# Editing a minibinder against a Shewanella YqcC family protein

Target, a YqcC family protein from Shewanella: MPYTSVLLLLNELEHALHRAGLWHSVAPKPQALASTAPFCCDTMSFDAWLQFIFLPRFTALLESGQPLPAMALAPMAEHVWGQQVEFAELISVITRLDDAVNAA

Starting minibinder: MEERIREIEELIEKLERKIEEKSPDPEVVRVLRRIVDKIASAVKSFASDPNPEVLEIAYMIRSYILYNLLRFLERRAQ

Here is the predicted structure of the unmutated complex.
Amino acid sequence: MPYTSVLLLLNELEHALHRAGLWHSVAPKPQALASTAPFCCDTMSFDAWLQFIFLPRFTALLESGQPLPAMALAPMAEHVWGQQVEFAELISVITRLDDAVNAA
Amino acid sequence: MEERIREIEELIEKLERKIEEKSPDPEVVRVLRRIVDKIASAVKSFASDPNPEVLEIAYMIRSYILYNLLRFLERRAQ
Repeated sequence: MPYTSVLLLLNELEHALHRAGLWHSVAPKPQALASTAPFCCDTMSFDAWLQFIFLPRFTALLESGQPLPAMALAPMAEHVWGQQVEFAELISVITRLDDAVNAA
Repeated sequence: MEERIREIEELIEKLERKIEEKSPDPEVVRVLRRIVDKIASAVKSFASDPNPEVLEIAYMIRSYILYNLLRFLERRAQ
């Protein structure tokens, strides 16, 4: 499977969100998820967007076996969490995910 | 899908203008410019991709990042 390392990193991202206390137990309303992706970005935090939008859709893309788009999530993670030591692991996972996707 | 690529290009132009206008911290400017340059390069290579599902996900990822950076800069401009 050419995307095995990326799939493992997506799983690791989910666990890192849990360990960071950023995993949400209540999903956003269906209208917020279905309306338009750019506007979800205005009302949804980066951790929520990773959980409810990015992870499900990128996992489905990987499982389809199609080529992966270039990715640059790490700078955003550093912007959001870079001054908080407790999120260093989460930033590291996202950085490795970017590298793995862009190398694939 | 060309409409979505055009929208991303417009967001990039807005961000570049805001960075030049509202950049009191050189380190913040450097980080934001690096993000914008990486996305702009990826958009150019991605414009020839025929697969609409890949384009949709690339659009989602890039639009989220660009929109949030634009909002961040707009809030600091107050």

All structures and effects on binding described here are computer predictions, not laboratory measurements.

## N68->F/F72->T

The starting design, our first lead, cannot be placed confidently on the target, so N68 and F72 in its third helix have no known partners. Would N68->F/F72->T make predicted binding worse or better?

Worse. The variant has no reliable placement either, so contacts cannot explain the drop, and neither edit can be blamed alone.

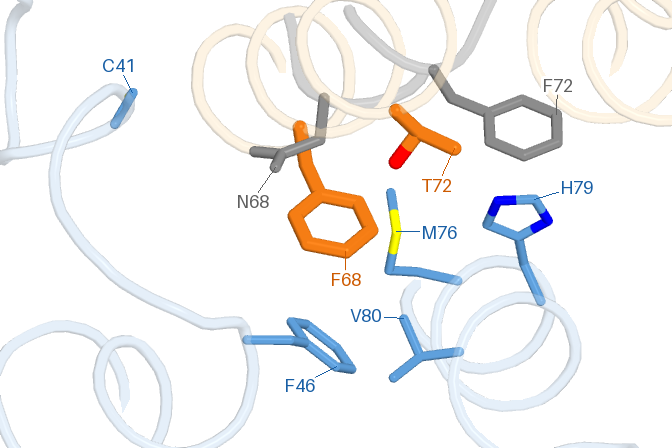
N68->F/F72->T near target C41, F46, M76, H79 and V80, with old side chains in gray, new ones in orange and target residues in blue. These views use one predicted model apiece and draw its polar contacts as dashes; the text follows the consensus of the predictions, so the two can differ.

## I35->W

I35, in the binder's second helix, also has no established contacts. Is the I35->W variant predicted to bind more strongly or more weakly than the current lead?

Neither; it comes out about equal. The larger aromatic side chain leaves the binding position unresolved, and the starting design stays.

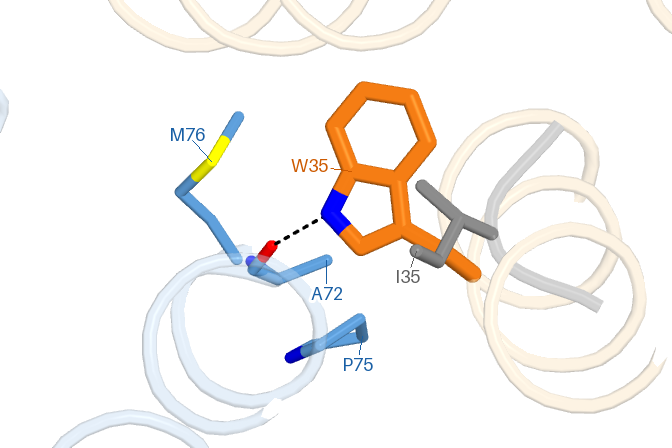
I35->W near target A72, P75 and M76.

## E56->L/Y64->D

E56 and Y64 lie in the binder's third helix, with no known partners. Is the E56->L/Y64->D variant likely to gain or lose affinity?

It is predicted to lose affinity. One acid is removed and another replaces an aromatic ring, but with the complex still uncertain, the cause is unclear.

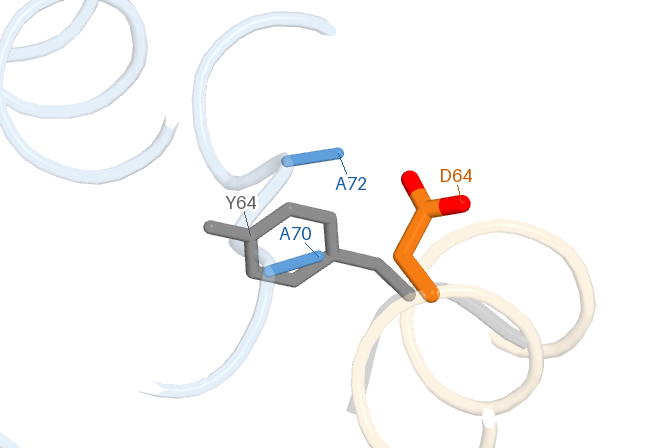
Y64->D near target A70 and A72, with the old binder laid onto the new pose.

## K38->A

K38 is a long, positively charged residue in the binder's second helix, its contacts unknown. Does K38->A weaken or strengthen modelled binding?

It strengthens it greatly. The binder now settles into a definite position, with A38 just grazing target A72. Alanine contributes so little contact that the gain probably comes from removing a lysine that kept the surfaces apart. This variant becomes the current lead.

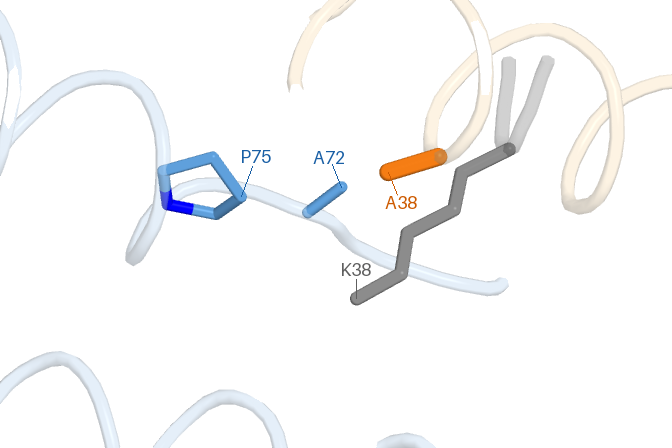
K38->A beside target A72 and P75.

## N68->D

In the current lead, N68 hydrogen-bonds to the backbone of target C41 and rests against target M76. Would N68->D be expected to make binding worse or better?

Much worse, and the complex is no longer confidently modelled. Aspartate has nearly the same shape as asparagine, but its side chain cannot donate a hydrogen bond, and its charge is probably costly to bury beside methionine.

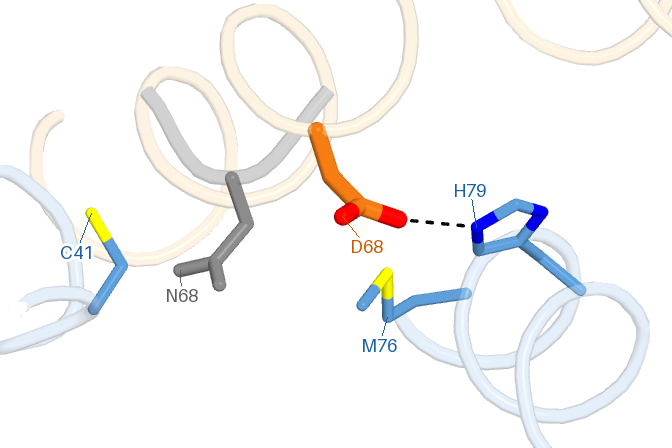
N68->D near target C41, M76 and H79.

## A42->Q

A42, in the binder's second helix, lies against target A70. Is the A42->Q variant a stronger or a weaker binder in the prediction?

Neither; the two are roughly equivalent. Q42 keeps the same contact, suggesting room for a longer polar side chain but no reward for it. The current lead keeps A42.

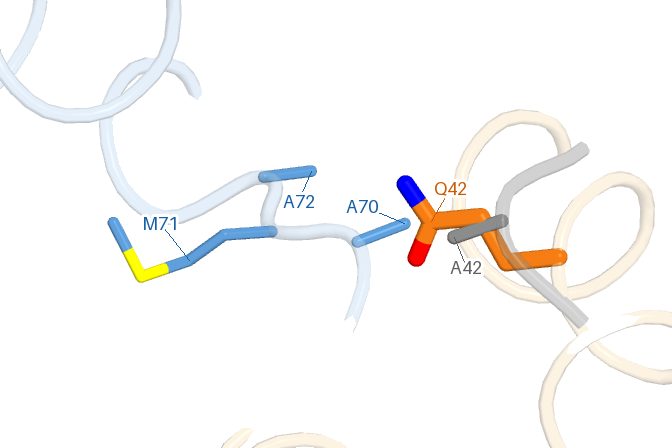
A42->Q near target A70, M71 and A72.

## I57->F

I57, in the binder's third helix, sits against target R57, F58 and L61. Is the I57->F variant likely to gain or lose affinity?

It is predicted to gain. The ring keeps those partners and also reaches target F54 and P69, apparently filling this largely hydrophobic patch more completely. Nearby, binder N51 and V54 now meet target Q66, while binder V54 leaves target P67 and binder I61 leaves target F58. The edit is carried forward.

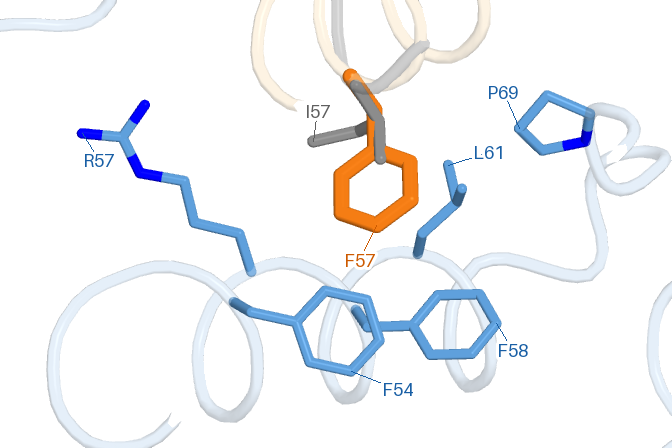
I57->F among target F54, R57, F58, L61 and P69.

## V54->A

Binder V54, early in the third helix, nestles against Q66 and P69 in a target loop. Does V54->A weaken or strengthen predicted binding?

It weakens it sharply. A54 only brushes target L61, P67 and P69, and a new contact between binder I61 and target M71 does not compensate. Valine's two extra methyl groups seem necessary for a snug fit against the loop.

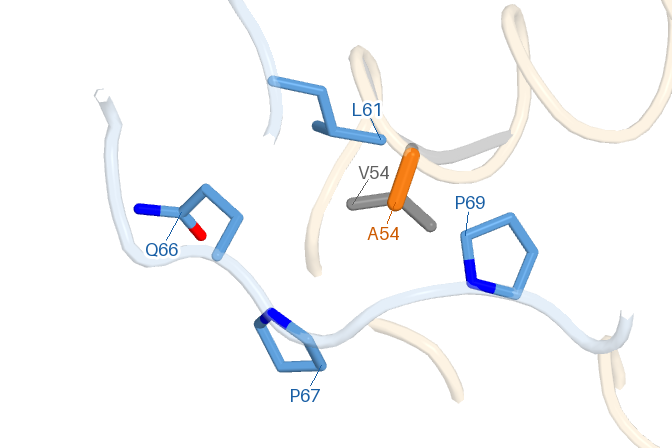
V54->A near target L61, Q66, P67 and P69.

## S45->V

S45, in the loop after the binder's second helix, makes only slight contact with target A70. Would S45->V make computed binding worse or better?

Far worse. V45 holds no consistent contact with the target, but losing so faint a touch hardly explains the result. A branched, nonpolar side chain may suit the binder's own loop poorly.

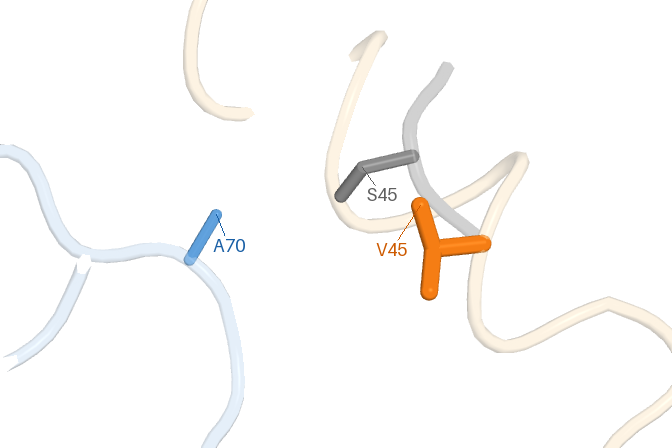
S45->V near target A70.

## E53->F

E53, near the start of the binder's third helix, lightly touches target L61. Is the E53->F variant expected to be stronger or weaker than the current lead?

Much weaker, with no dependable placement on the target. The one light contact does not explain why. Glutamate may help stabilize the start of the helix, or this edge may simply favor a polar residue.

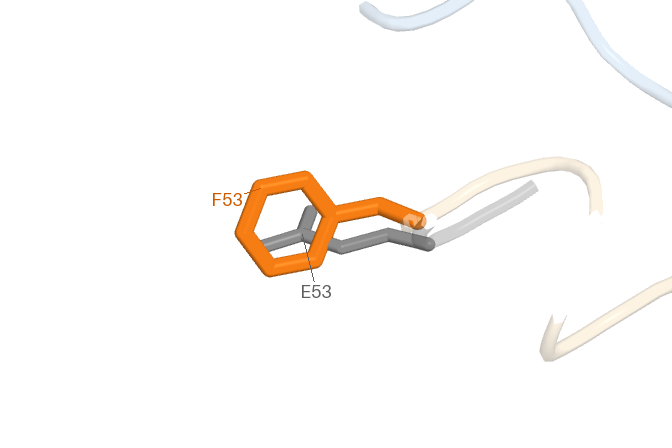
Close-up of E53->F, with no target residue near enough to be drawn.

## F57->H

Binder F57 contacts target F54, R57, F58, L61 and P69. Is the F57->H variant likely to gain or lose affinity?

It is predicted to lose a great deal, and its position becomes uncertain. Histidine is aromatic, but smaller and more polar. Since isoleucine supports a defined complex here, hydrophobicity appears to matter more than simply having a ring.

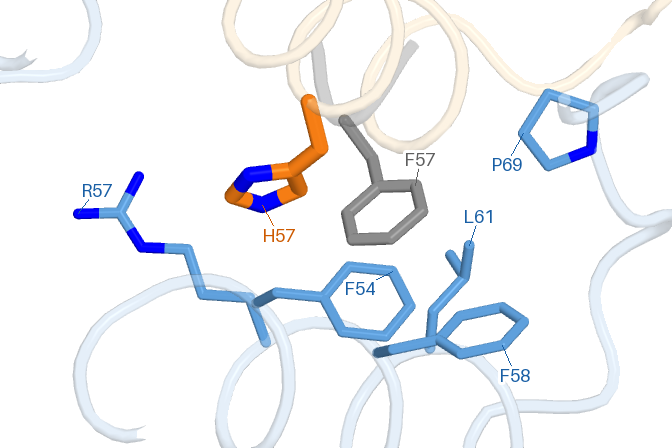
F57->H among target F54, R57, F58, L61 and P69, with the variant laid onto the earlier design's pose.

## V31->S/N68->V

V31, in the binder's second helix, leans on target H79, while N68 in the third now contacts only target M76. Does V31->S/N68->V weaken or strengthen modelled binding?

It strengthens it. S31 hydrogen-bonds to target H79, V68 fits against target C41 and M76, and binder L69 also reaches target H79. A hydroxyl plausibly suits the histidine, and valine the two sulfur-containing residues, but the credit cannot be divided. Both edits join the current lead.

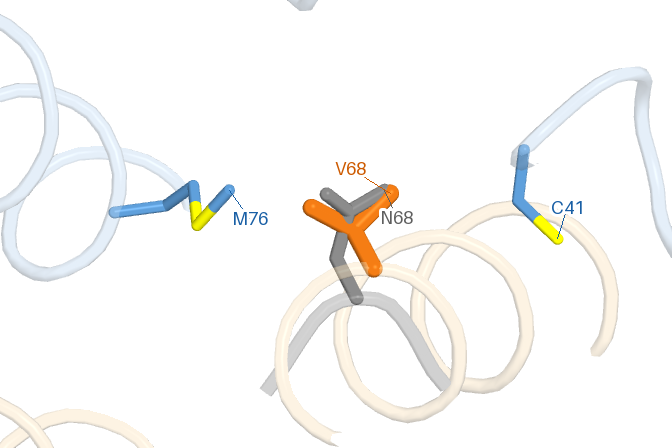
N68->V beside target C41 and M76.

## P24->L

P24, in the loop before the binder's second helix, has no persistent target contact. Would P24->L be expected to make binding worse or better?

Neither, to any clear degree. L24 also stays off the target, which probably explains the tolerance, although binder L69 and F72 lose touch with target H79. The current lead keeps its proline.

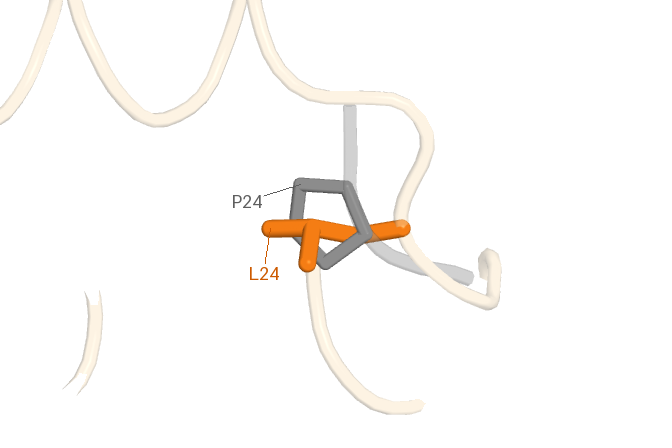
Close-up of P24->L, with no target residue close enough to show.

## I35->Y

Binder I35 now rests on P75, M76 and H79 of the target. Is the I35->Y variant predicted to be stronger or weaker?

Far weaker, and it cannot be placed with confidence. Tyrosine is probably too bulky for this close fit. Tryptophan made little difference here earlier, but that design had no settled interface to disrupt.

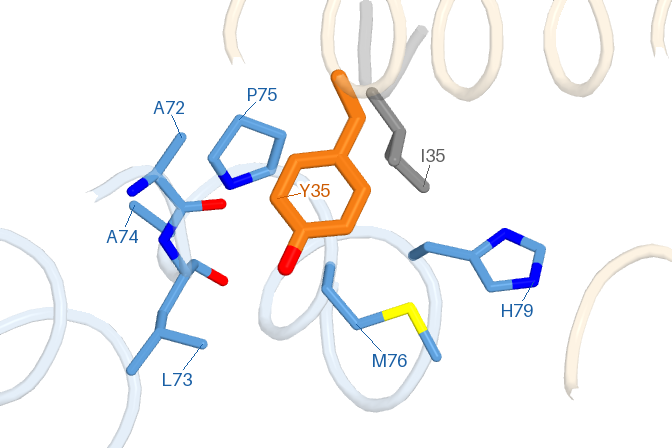
I35->Y near target A72, P75, M76 and H79, with the variant laid onto the earlier design's pose.

## I61->W

Binder I61, in the third helix, lies against target W49, F54 and M71. Is the I61->W variant likely to gain or lose affinity?

A large loss is predicted, with no well-defined complex remaining. Tryptophan is hydrophobic like these neighbors, but its rigid double ring probably needs more room than they allow.

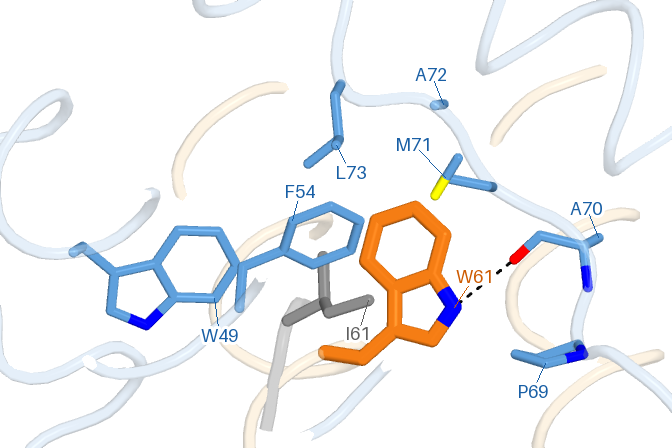
I61->W near target W49, F54, P69, M71 and L73.

## Y64->S

Binder Y64 lies against target C40, C41, F46 and W49 and hydrogen-bonds to the backbone of target M44 and F46. Does Y64->S weaken or strengthen predicted binding?

It weakens it severely, leaving the placement uncertain. Serine keeps a hydroxyl but lacks the ring that seems both to fill the site and to carry that hydroxyl to the target's backbone. The earlier variant containing Y64->D also did worse, though it included a second edit.

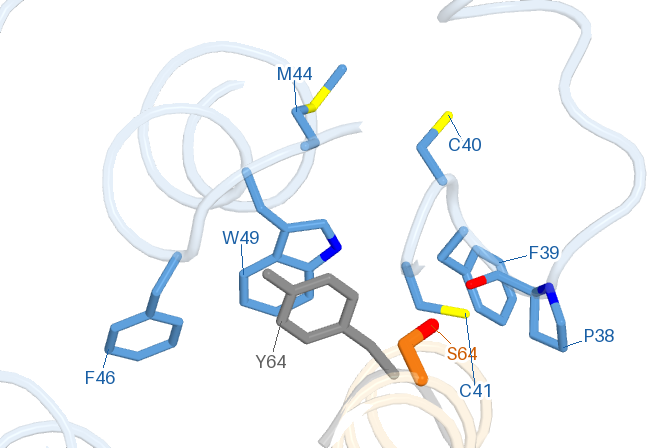
Y64->S near target C40, C41, M44, F46 and W49, with the variant laid onto the earlier design's pose.

## A38->V

Binder A38 only skims target A72 and P75. Would A38->V make computed binding worse or better?

Much worse. V38 presses more fully on both residues, but binder V54 loses target Q66 and binder L69 loses target H79. The added bulk may nudge the whole binder out of position. With both lysine and valine doing far worse than alanine, this site appears to have very little room.

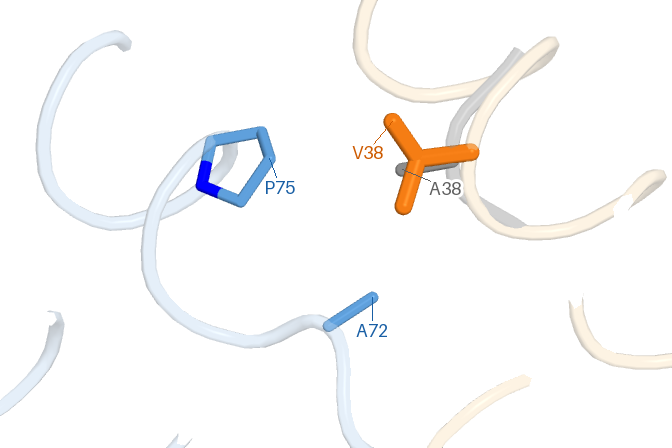
A38->V beside target A72 and P75.

## The final design and what the target favors

The best design carries V31->S/K38->A/I57->F/N68->V. It has a confidently modelled interface and is predicted to bind far better than the start.

Final sequence: MEERIREIEELIEKLERKIEEKSPDPEVVRSLRRIVDAIASAVKSFASDPNPEVLEFAYMIRSYILYVLLRFLERRAQ

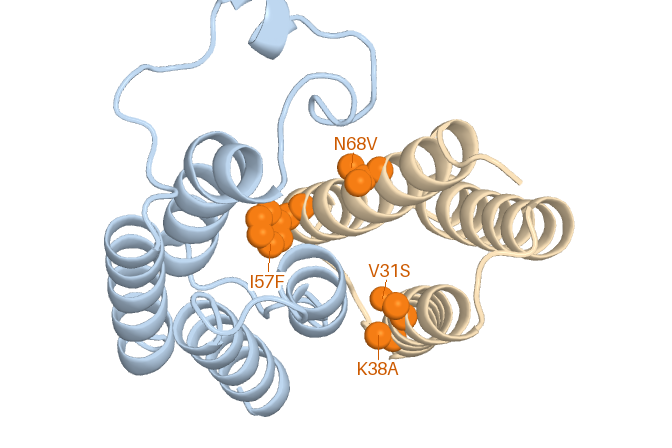
The final complex, with the target in pale blue, the binder in pale orange and side chains that differ from the start as orange spheres.

The predictions favor an interface built mainly on the binder's third helix, with hydrophobic side chains sized to their sites. Binder position 54 prefers valine to alanine against target Q66 and P69. Position 57 does best with phenylalanine, which reaches target F54, F58 and L61, and position 61 prefers isoleucine to tryptophan beside target W49 and M71. Binder Y64 supplies both ring packing and hydrogen bonds to the target's backbone. Binder V68, against target C41 and M76, is favored together with S31, which hydrogen-bonds to target H79.

On the binder's second helix, the predictions favor alanine at 38, facing target A72 and P75, and isoleucine at 35. The final model also shows binder R34 forming a salt bridge with target E78, and binder N51 and R62 hydrogen-bonding to target Q66 and the backbone of target A70, though no variant tests these.

The predictions argue against extra bulk at binder positions 35, 38 and 61, smaller side chains at 54 and 64, histidine at 57 and a negative charge at 68. Positions 24 and 42 tolerate the edits tried, but light contact is no guarantee of freedom: binder S45 and E53 are both favored over the hydrophobic replacements tested.